# A minibinder against a DUF3783 domain protein

The target is a DUF3783 domain-containing protein from Acetoanaerobium.

Target: MEKIILYGLNDERTKQIHELLNNHGFENIKFISNEMSNCITGFLHDLDGYTPDRKDGVKAPEIEFMMISGFDGERINQLVSAFKTNQIERPVTSALTPSNKDWIFADLVNEVYEEHLYMTSQMNNQK

Starting binder: MTEEEAREIAREVLLRELGIPESFEITEVAPGDYSVVMKNLDPEEEERFEIIKAYLEELLKRRRQ

Backbone model:
């Protein structure tokens, strides 16, 4: 089952992206608040065997993040294409993996965001 | 680290930074040294890929240790 998790969007971006996804046949969308960001990633994706455990005192940074699960390659291409063809900026995006499903979501968001900032810096410097 | 784990890392980086996670080949050219190749990139994607490739190959090498 395909699932899209969205985090860190303001109201305008939430409405924009929600409509984009619905218009392109993506139905299973879950919005994660900052208060839920200290849950285990697999729990947030509704995976079997995950409990609602949380890491007290940890929250994700306030940045846009999109995480997907249950997608095959064609569906991922369609998702990315929907953003590109409609000229809507895609949030920093990750897929659920055997490795990251056990991470606290906030820790994962922070790790992925740091890598993305580095890559963005490298690309701007080469312009 | 296994080749499967390296492929998983590569897929995640390519999804995030390029949006094309399924059109790459990964080869272990020496123990812990991986080479990543993509085809059919337009000029802008190719420029971005060269930066991503350098980062990714170094990342995979560090994870070997």
């Amino acid at each position: 089952m395909e699932k899209i998790i969205l985090y860190g969007l303001n109201d305008e971006r939430t409405k924009q992206i929600h409509e984009l996804l619905n218009n392109h046949g993506f139905e299973n969308i879950k919005f994660i608040s900052n208060e839920m960001s200290n849950c285990i990633t697999g729990f947030l994706h509704d995976l079997d065997g995950y409990t609602p455990d949380r890491k007290d005192g940890v929250k994700a940074p306030e940045i846009e993040f999109m995480m997907i699960s249950g997608f095959d390659g064609e569906r991922i291409n369609q998702l990315v294409s929907a953003f590109k063809t409609n000229q809507i900026e895609r949030p920093v995006t990750s897929a659920l993996t055997p490795s990251n499903k056990d991470w606290i979501f906030a820790d994962l968001v922070n790790e992925v965001y740091e890598e993305h900032l580095y890559m963005t810096s490298q690309m701007n410097n080469q312009k | 680290m296994t080749e499967e784990e390296a492929r998983e890392i590569a897929r995640e980086v390519l999804l995030r930074e390029l949006g094309i996670p399924e059109s790459f080949e990964i080869t272990e050219v020496a123990p812990g040294d991986y080479s990543v190749v993509m085809k059919n990139l337009d000029p802008e994607e190719e420029e971005r890929f060269e930066i991503i490739k350098a980062y990714l190959e170094e990342l995979l090498k560090r994870r070997r240790q």

All structures here are models, and all effects on binding are predicted from them rather than measured.

## The binder's loop and second helix

The first variant is Ile20→Arg, at a binder loop position with no steady target contact. Scored against the target, it shows a predicted gain in affinity and becomes the reference, the design on which the next variant is built and judged. Arg20 finds no partner either, and binder Glu8 loses a hydrogen bond to the backbone of target Ser99, so the contacts do not explain the gain.

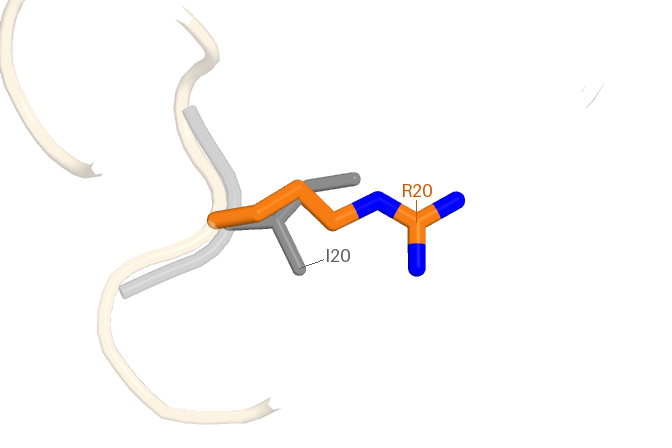
Ile20→Arg, with no target residue near enough to draw; close-ups show the old side chain in gray, the new in orange and target residues in blue. Throughout, dashed lines are the polar contacts of just the one model drawn; some don't hold up in repeat predictions, and the text doesn't count them.

Ile52→Ala shortens a side chain in the binder's second helix that rests against target Met119 and Met123. With this substitution the predicted interaction is severely undermined, and Ile52 stays. The variant cannot be placed on the target with confidence. Alanine is probably too small to cover the hydrophobic methionine surface.

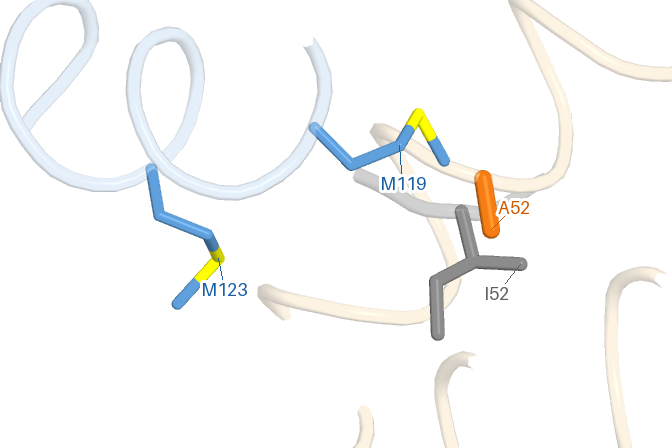
Ile52→Ala beside target Met119 and Met123.

## Position 12 and the target strand

Glu12→Asn alters a residue of the binder's first helix that hydrogen-bonds to target Ser94 and the Ala95 backbone, and touches Ala95 and Thr97. Carrying it, the binder is predicted to bind better, and the variant becomes the reference. Asn12 keeps the backbone bond and lies against Ser94 and Ala95. Elsewhere, binder Glu8 reaches target Pro98 and the binder's Leu15 backbone bonds to target Arg90, although a salt bridge from binder Glu45 to target Lys84 disappears. A shorter, neutral side chain may sit more easily against this strand.

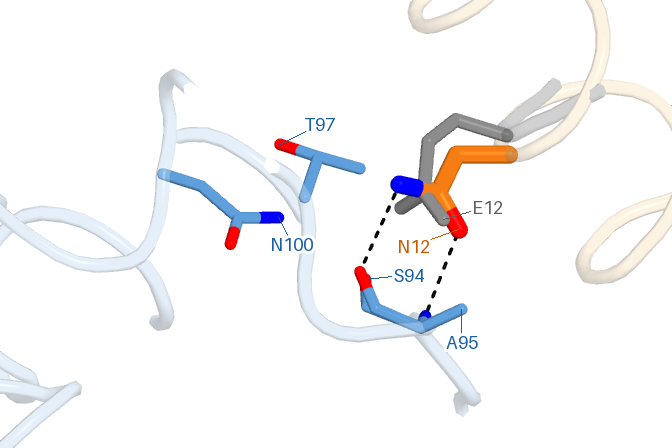
Glu12→Asn with target Ser94, Ala95, Thr97 and Asn100.

Asn12→Ile replaces that amide, with its bond to the target's Ala95 backbone, by a branched hydrocarbon. The prediction is a large loss in affinity, so Asn12 is kept. No reliable bound arrangement emerges. Isoleucine cannot hydrogen-bond through its side chain, and its branching may also crowd the strand.

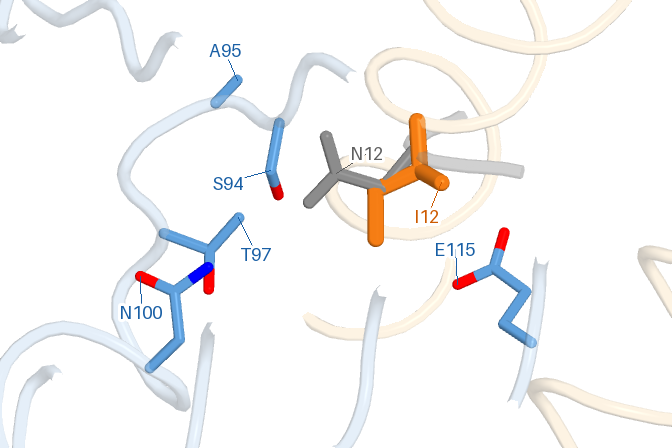
Asn12→Ile among target Ser94, Ala95, Thr97, Asn100 and Glu115.

## The loop and the helical faces

Glu22→Arg reverses the charge of a binder loop residue that touches target Gly73. The modelled interaction is weakened, and Glu22 remains. Arg22 makes no lasting contact. Gly73 lies at the start of a target helix, where exposed backbone NH groups generally favor an acid, which may explain the loss.

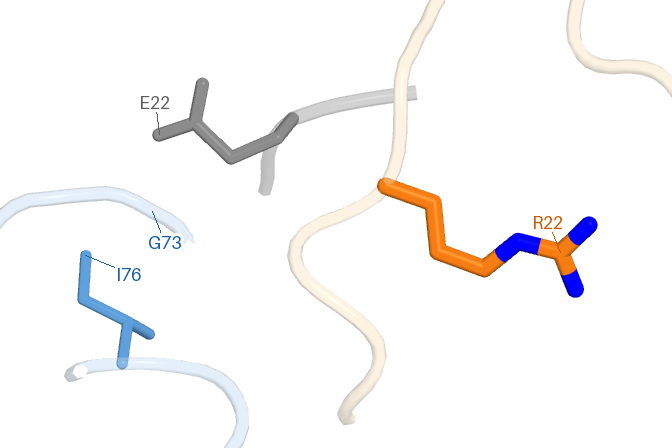
Glu22→Arg near target Gly73 and Ile76.

The next variant combines Glu3→Leu and Tyr55→Val. Binder Glu3, in the first helix, has no regular target contact, while Tyr55, in the second, lies on target Tyr118 and Met119. The binder is expected to bind better than the reference, and both substitutions are carried forward. Leu3 stays clear of the target; Val55 keeps the tyrosine's partners and adds target Gln122. A compact side chain might let the helices nest more closely, but neither substitution can be credited alone.

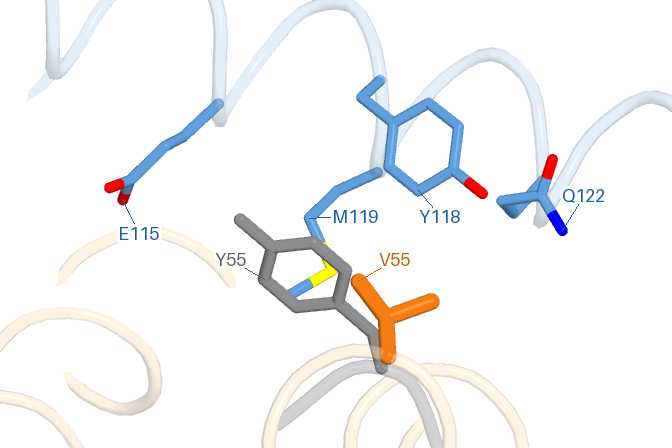
Tyr55→Val with target Glu115, Tyr118, Met119 and Gln122.

Pro21→Val changes the binder loop residue that meets target Ile76. This variant gives a computed gain in affinity and becomes the reference. Val21 still meets Ile76, but contacts shift elsewhere. In the first helix, Glu8 bonds to target Thr97, Asn12 bonds to target Ser94, and Val13 reaches target Met119, while the second helix gives up some packing. Removing proline's ring may free the loop to seat the first helix better while keeping a hydrophobic partner for Ile76.

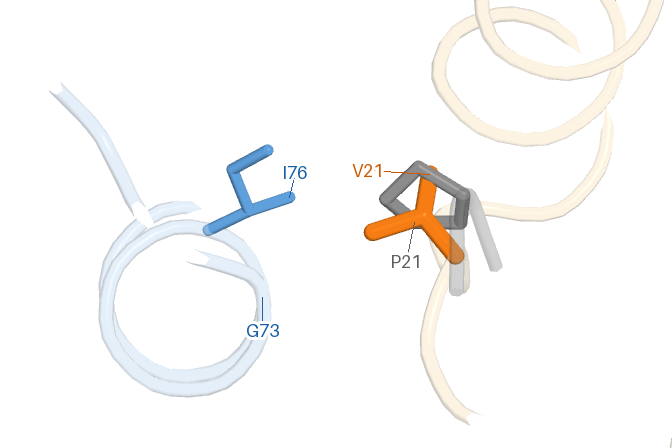
Pro21→Val beside target Gly73 and Ile76.

Glu22→Phe and Ala54→Arg come together. In the current reference, binder Glu22 touches target Gly73 and Asn77 and hydrogen-bonds to Asn77 and the Glu74 backbone; Ala54, in the second helix, only grazes target Gln126. The pair undermines the predicted interaction and is dropped. Arg54 bonds to Gln126, but Phe22 has no stable partner, and binder Leu15 loses contact with target Arg90, Thr93 and Ser94. The missing glutamate bonds are a plausible cause, though the two effects are not separated.

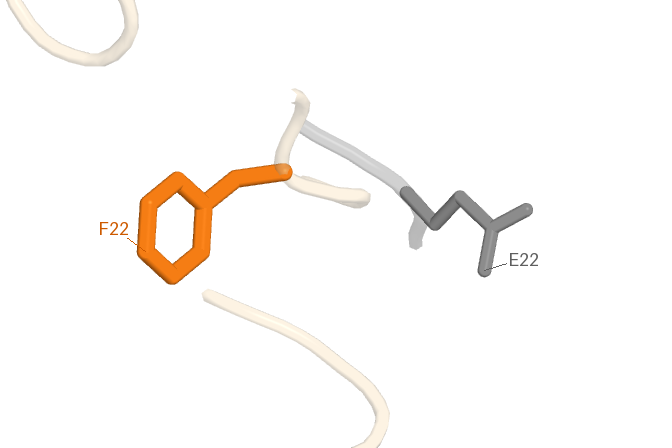
Glu22→Phe, with the old binder laid onto the new pose and no target residue close enough to draw.

## The polar contacts at positions 8, 12 and 22

Asn12→Met is paired with Arg62→Tyr. Binder Asn12 bonds to target Ser94 and the Ala95 backbone, while Arg62, late in the second helix, brushes target Tyr118. With both substitutions, the binder is predicted to bind far worse, and the reference stands. Met12 covers target Ser94, Ala95 and Thr97 without hydrogen bonding, and Tyr62 makes no steady contact. The result fits a need for polarity at position 12, although Tyr62 may contribute.

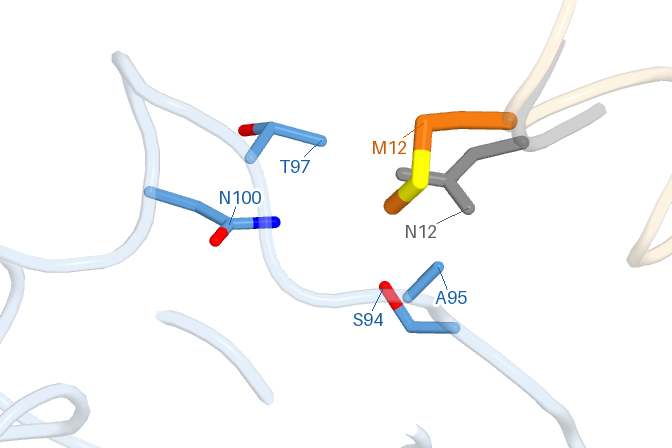
Asn12→Met with target Ser94, Ala95, Thr97 and Asn100.

Glu8→Ala and Glu22→Leu remove two binder acids. Glu8 bonds to target Thr97 and Ser99 and touches Pro98; Glu22 bonds to target Asn77 and the Glu74 backbone. The variant shows a large predicted loss in affinity and is set aside. Ala8 retains only a touch on Thr97, and Leu22 does not engage the target. Polar attachments vanish at two separate sites, and either or both could be responsible.

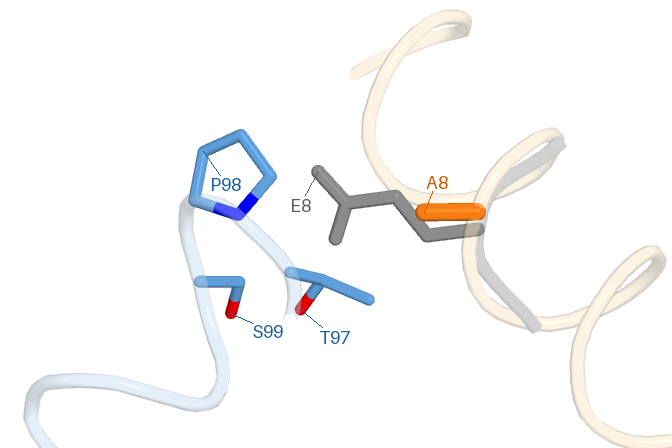
Glu8→Ala beside target Thr97, Pro98 and Ser99.

Glu22→Leu alone replaces the binder's link to target Gly73, Glu74 and Asn77. The computed interaction is undermined, and Glu22 is retained. Leu22 again finds no partner, and binder Leu15 slips from target Arg90, Thr93 and Ser94, suggesting that the glutamate helps position the first helix. The loss is smaller than with Glu8→Ala included, which implies that Glu8 also contributes.

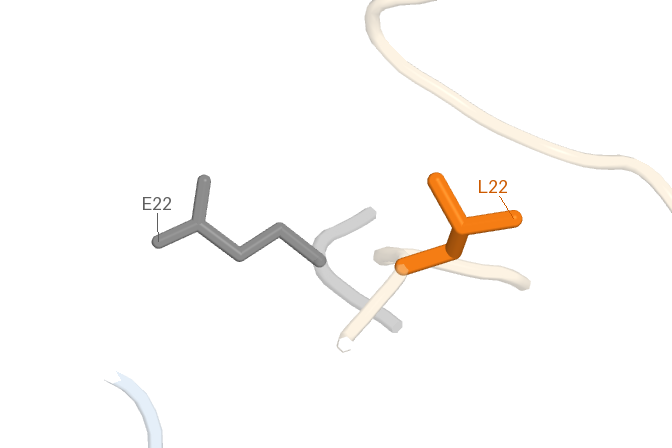
Glu22→Leu, with the old binder superposed on the new pose and no target residue within drawing range.

## The second helix near target Tyr118

Glu58→Ile alters a binder residue in marginal contact with target Tyr118. Carrying it, the binder is expected to bind worse than the reference, so Glu58 stays. Ile58 has no persistent contact, and binder Val55 trades target Met123 for Tyr118. These small shifts do not clearly account for the loss.

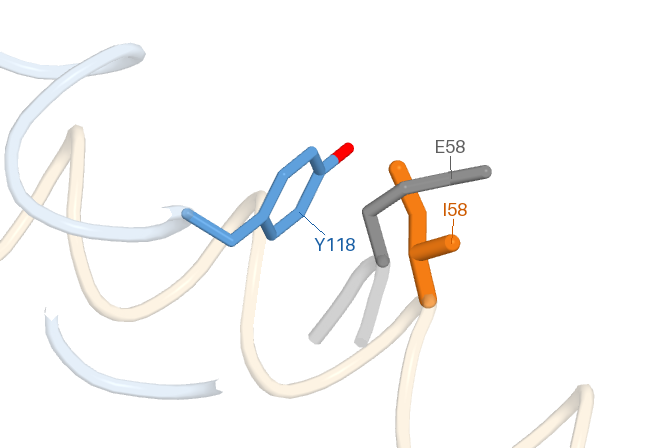
Glu58→Ile near target Tyr118.

Arg62→Met changes another binder residue that only skims target Tyr118. The variant shows essentially no change in predicted affinity and is not adopted. Met62 does settle against the ring, but an added contact at this edge of the interface appears to be worth little.

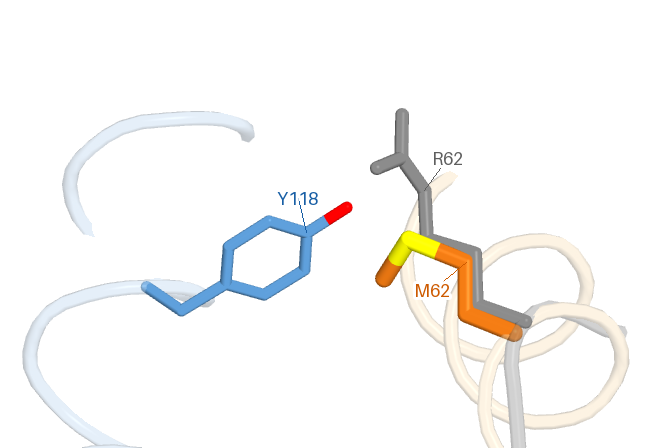
Arg62→Met beside target Tyr118.

## The strand and the methionine patch

Asn12→Glu restores the starting residue in place of the amide that bonds to target Ser94 and the Ala95 backbone. The predicted interaction is greatly weakened, and Asn12 remains. Glu12 makes the same hydrogen bonds, so these alone cannot explain the preference. However, binder Leu15 loses its packing against Ser94 and Ala95, and binder Glu8 leaves target Pro98. Glutamate's length or charge may disturb its neighbors. Together with isoleucine and methionine, it points to a site that favors a short, neutral, polar residue.

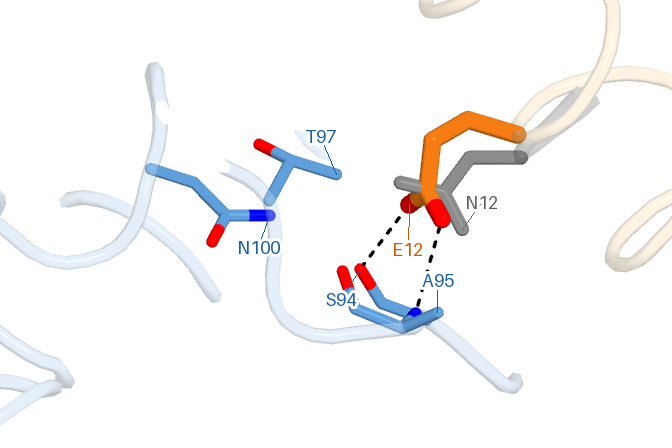
Asn12→Glu with target Ser94, Ala95, Thr97 and Asn100.

Ile51→Leu reshapes a side chain in the binder's second helix that rests on target Met123 and Gln126. The binder is predicted to bind much like the reference, which keeps Ile51. Leu51 touches both residues only lightly, while binder Val55 gains contact with target Tyr118. The exact shape at position 51 seems to matter little between these two isomers.

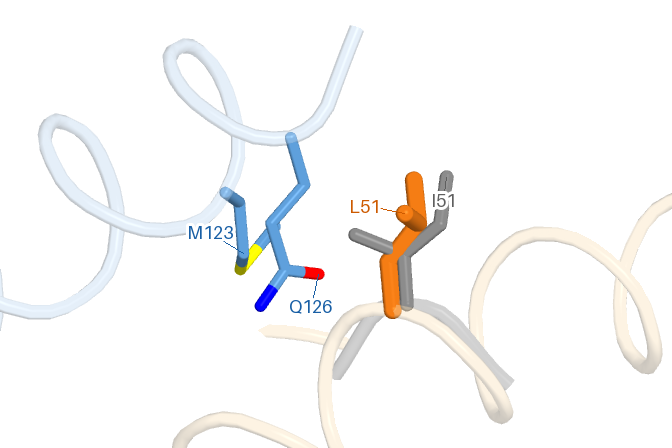
Ile51→Leu beside target Met123 and Gln126.

## The loop and the first helix

Glu22→Ala truncates the binder side chain that bonds to target Asn77 and the Glu74 backbone. The variant gives a large computed loss in affinity and is discarded. Ala22 has no steady contact, and binder Leu15 again loses target Arg90, Thr93 and Ser94. The binder's Val21 backbone picks up a bond to Asn77, apparently without compensating. Basic, aromatic and aliphatic replacements have all lost contact here, which suggests a specific need for the carboxylate.

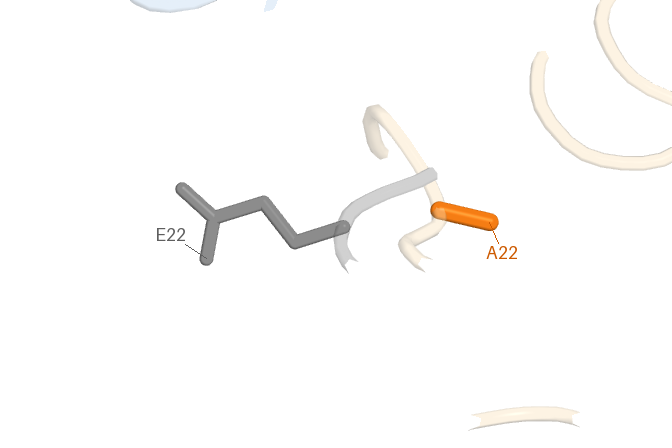
Glu22→Ala, with the old binder overlaid on the new pose and no target residue near enough to show.

Val13→Leu enlarges a residue of the binder's first helix that touches target Met119. The modelled interaction is undermined, and Val13 stays. Leu13 still meets Met119 and the second helix gains packing, but binder Asn12 loses its bond to target Ser94, Leu15 leaves target Ala95, and Arg16 no longer lies against target Glu115. The extra bulk probably nudges the first helix out of place.

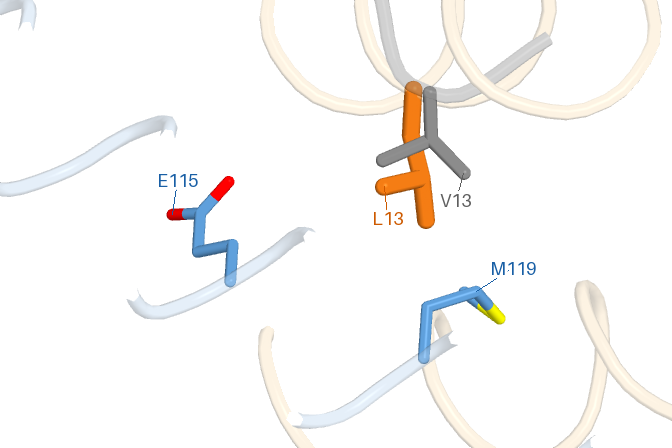
Val13→Leu with target Glu115 and Met119.

## What the target favors

The best design is the reference established by Pro21→Val, which also carries Glu3→Leu, Glu12→Asn, Ile20→Arg and Tyr55→Val. It is predicted to bind far better than the starting binder, with a confidently modelled interface.

Final binder: MTLEEAREIARNVLLRELGRVESFEITEVAPGDYSVVMKNLDPEEEERFEIIKAVLEELLKRRRQ

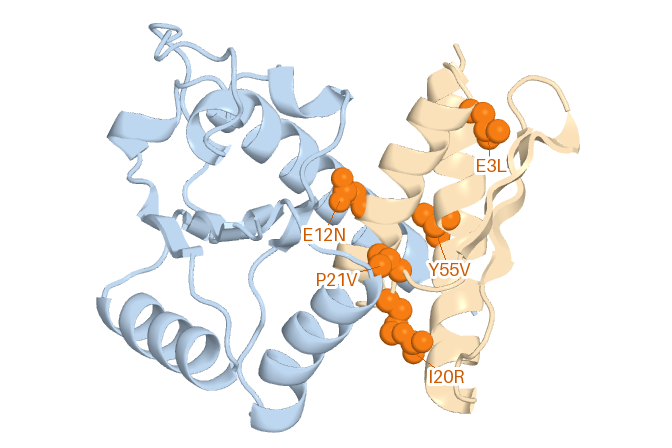
The final complex, with the target in pale blue, the binder in pale orange and side chains that differ from the start as orange spheres.

The predictions favor precise polar contacts at three binder positions: a short neutral amide at 12 against target Ser94 and Ala95, glutamate at 22 against target Asn77 and the Glu74 backbone, and probably glutamate at 8 for target Thr97 and Ser99. They also favor well-fitted aliphatic side chains, with binder Val21 on target Ile76, and Val13, Ile52 and Val55 on the patch formed by target Met119 and Met123. Position 51 accepts isoleucine or leucine.

Other binder residues support the modelled interface but were never varied. Leu15 lies along the target strand and Leu59 against target Glu115 and Tyr118. Glu17 bonds to target His116, Arg16 forms a salt bridge with target Glu115, and Arg63 pairs with target Glu111 and Glu115.

The predictions argue against hydrophobic or longer side chains at binder position 12, losing the acid at 22, enlarging Val13 or cutting Ile52 back to alanine. Hydrophobic substitutions at 58 and 62, near target Tyr118, bring no predicted benefit.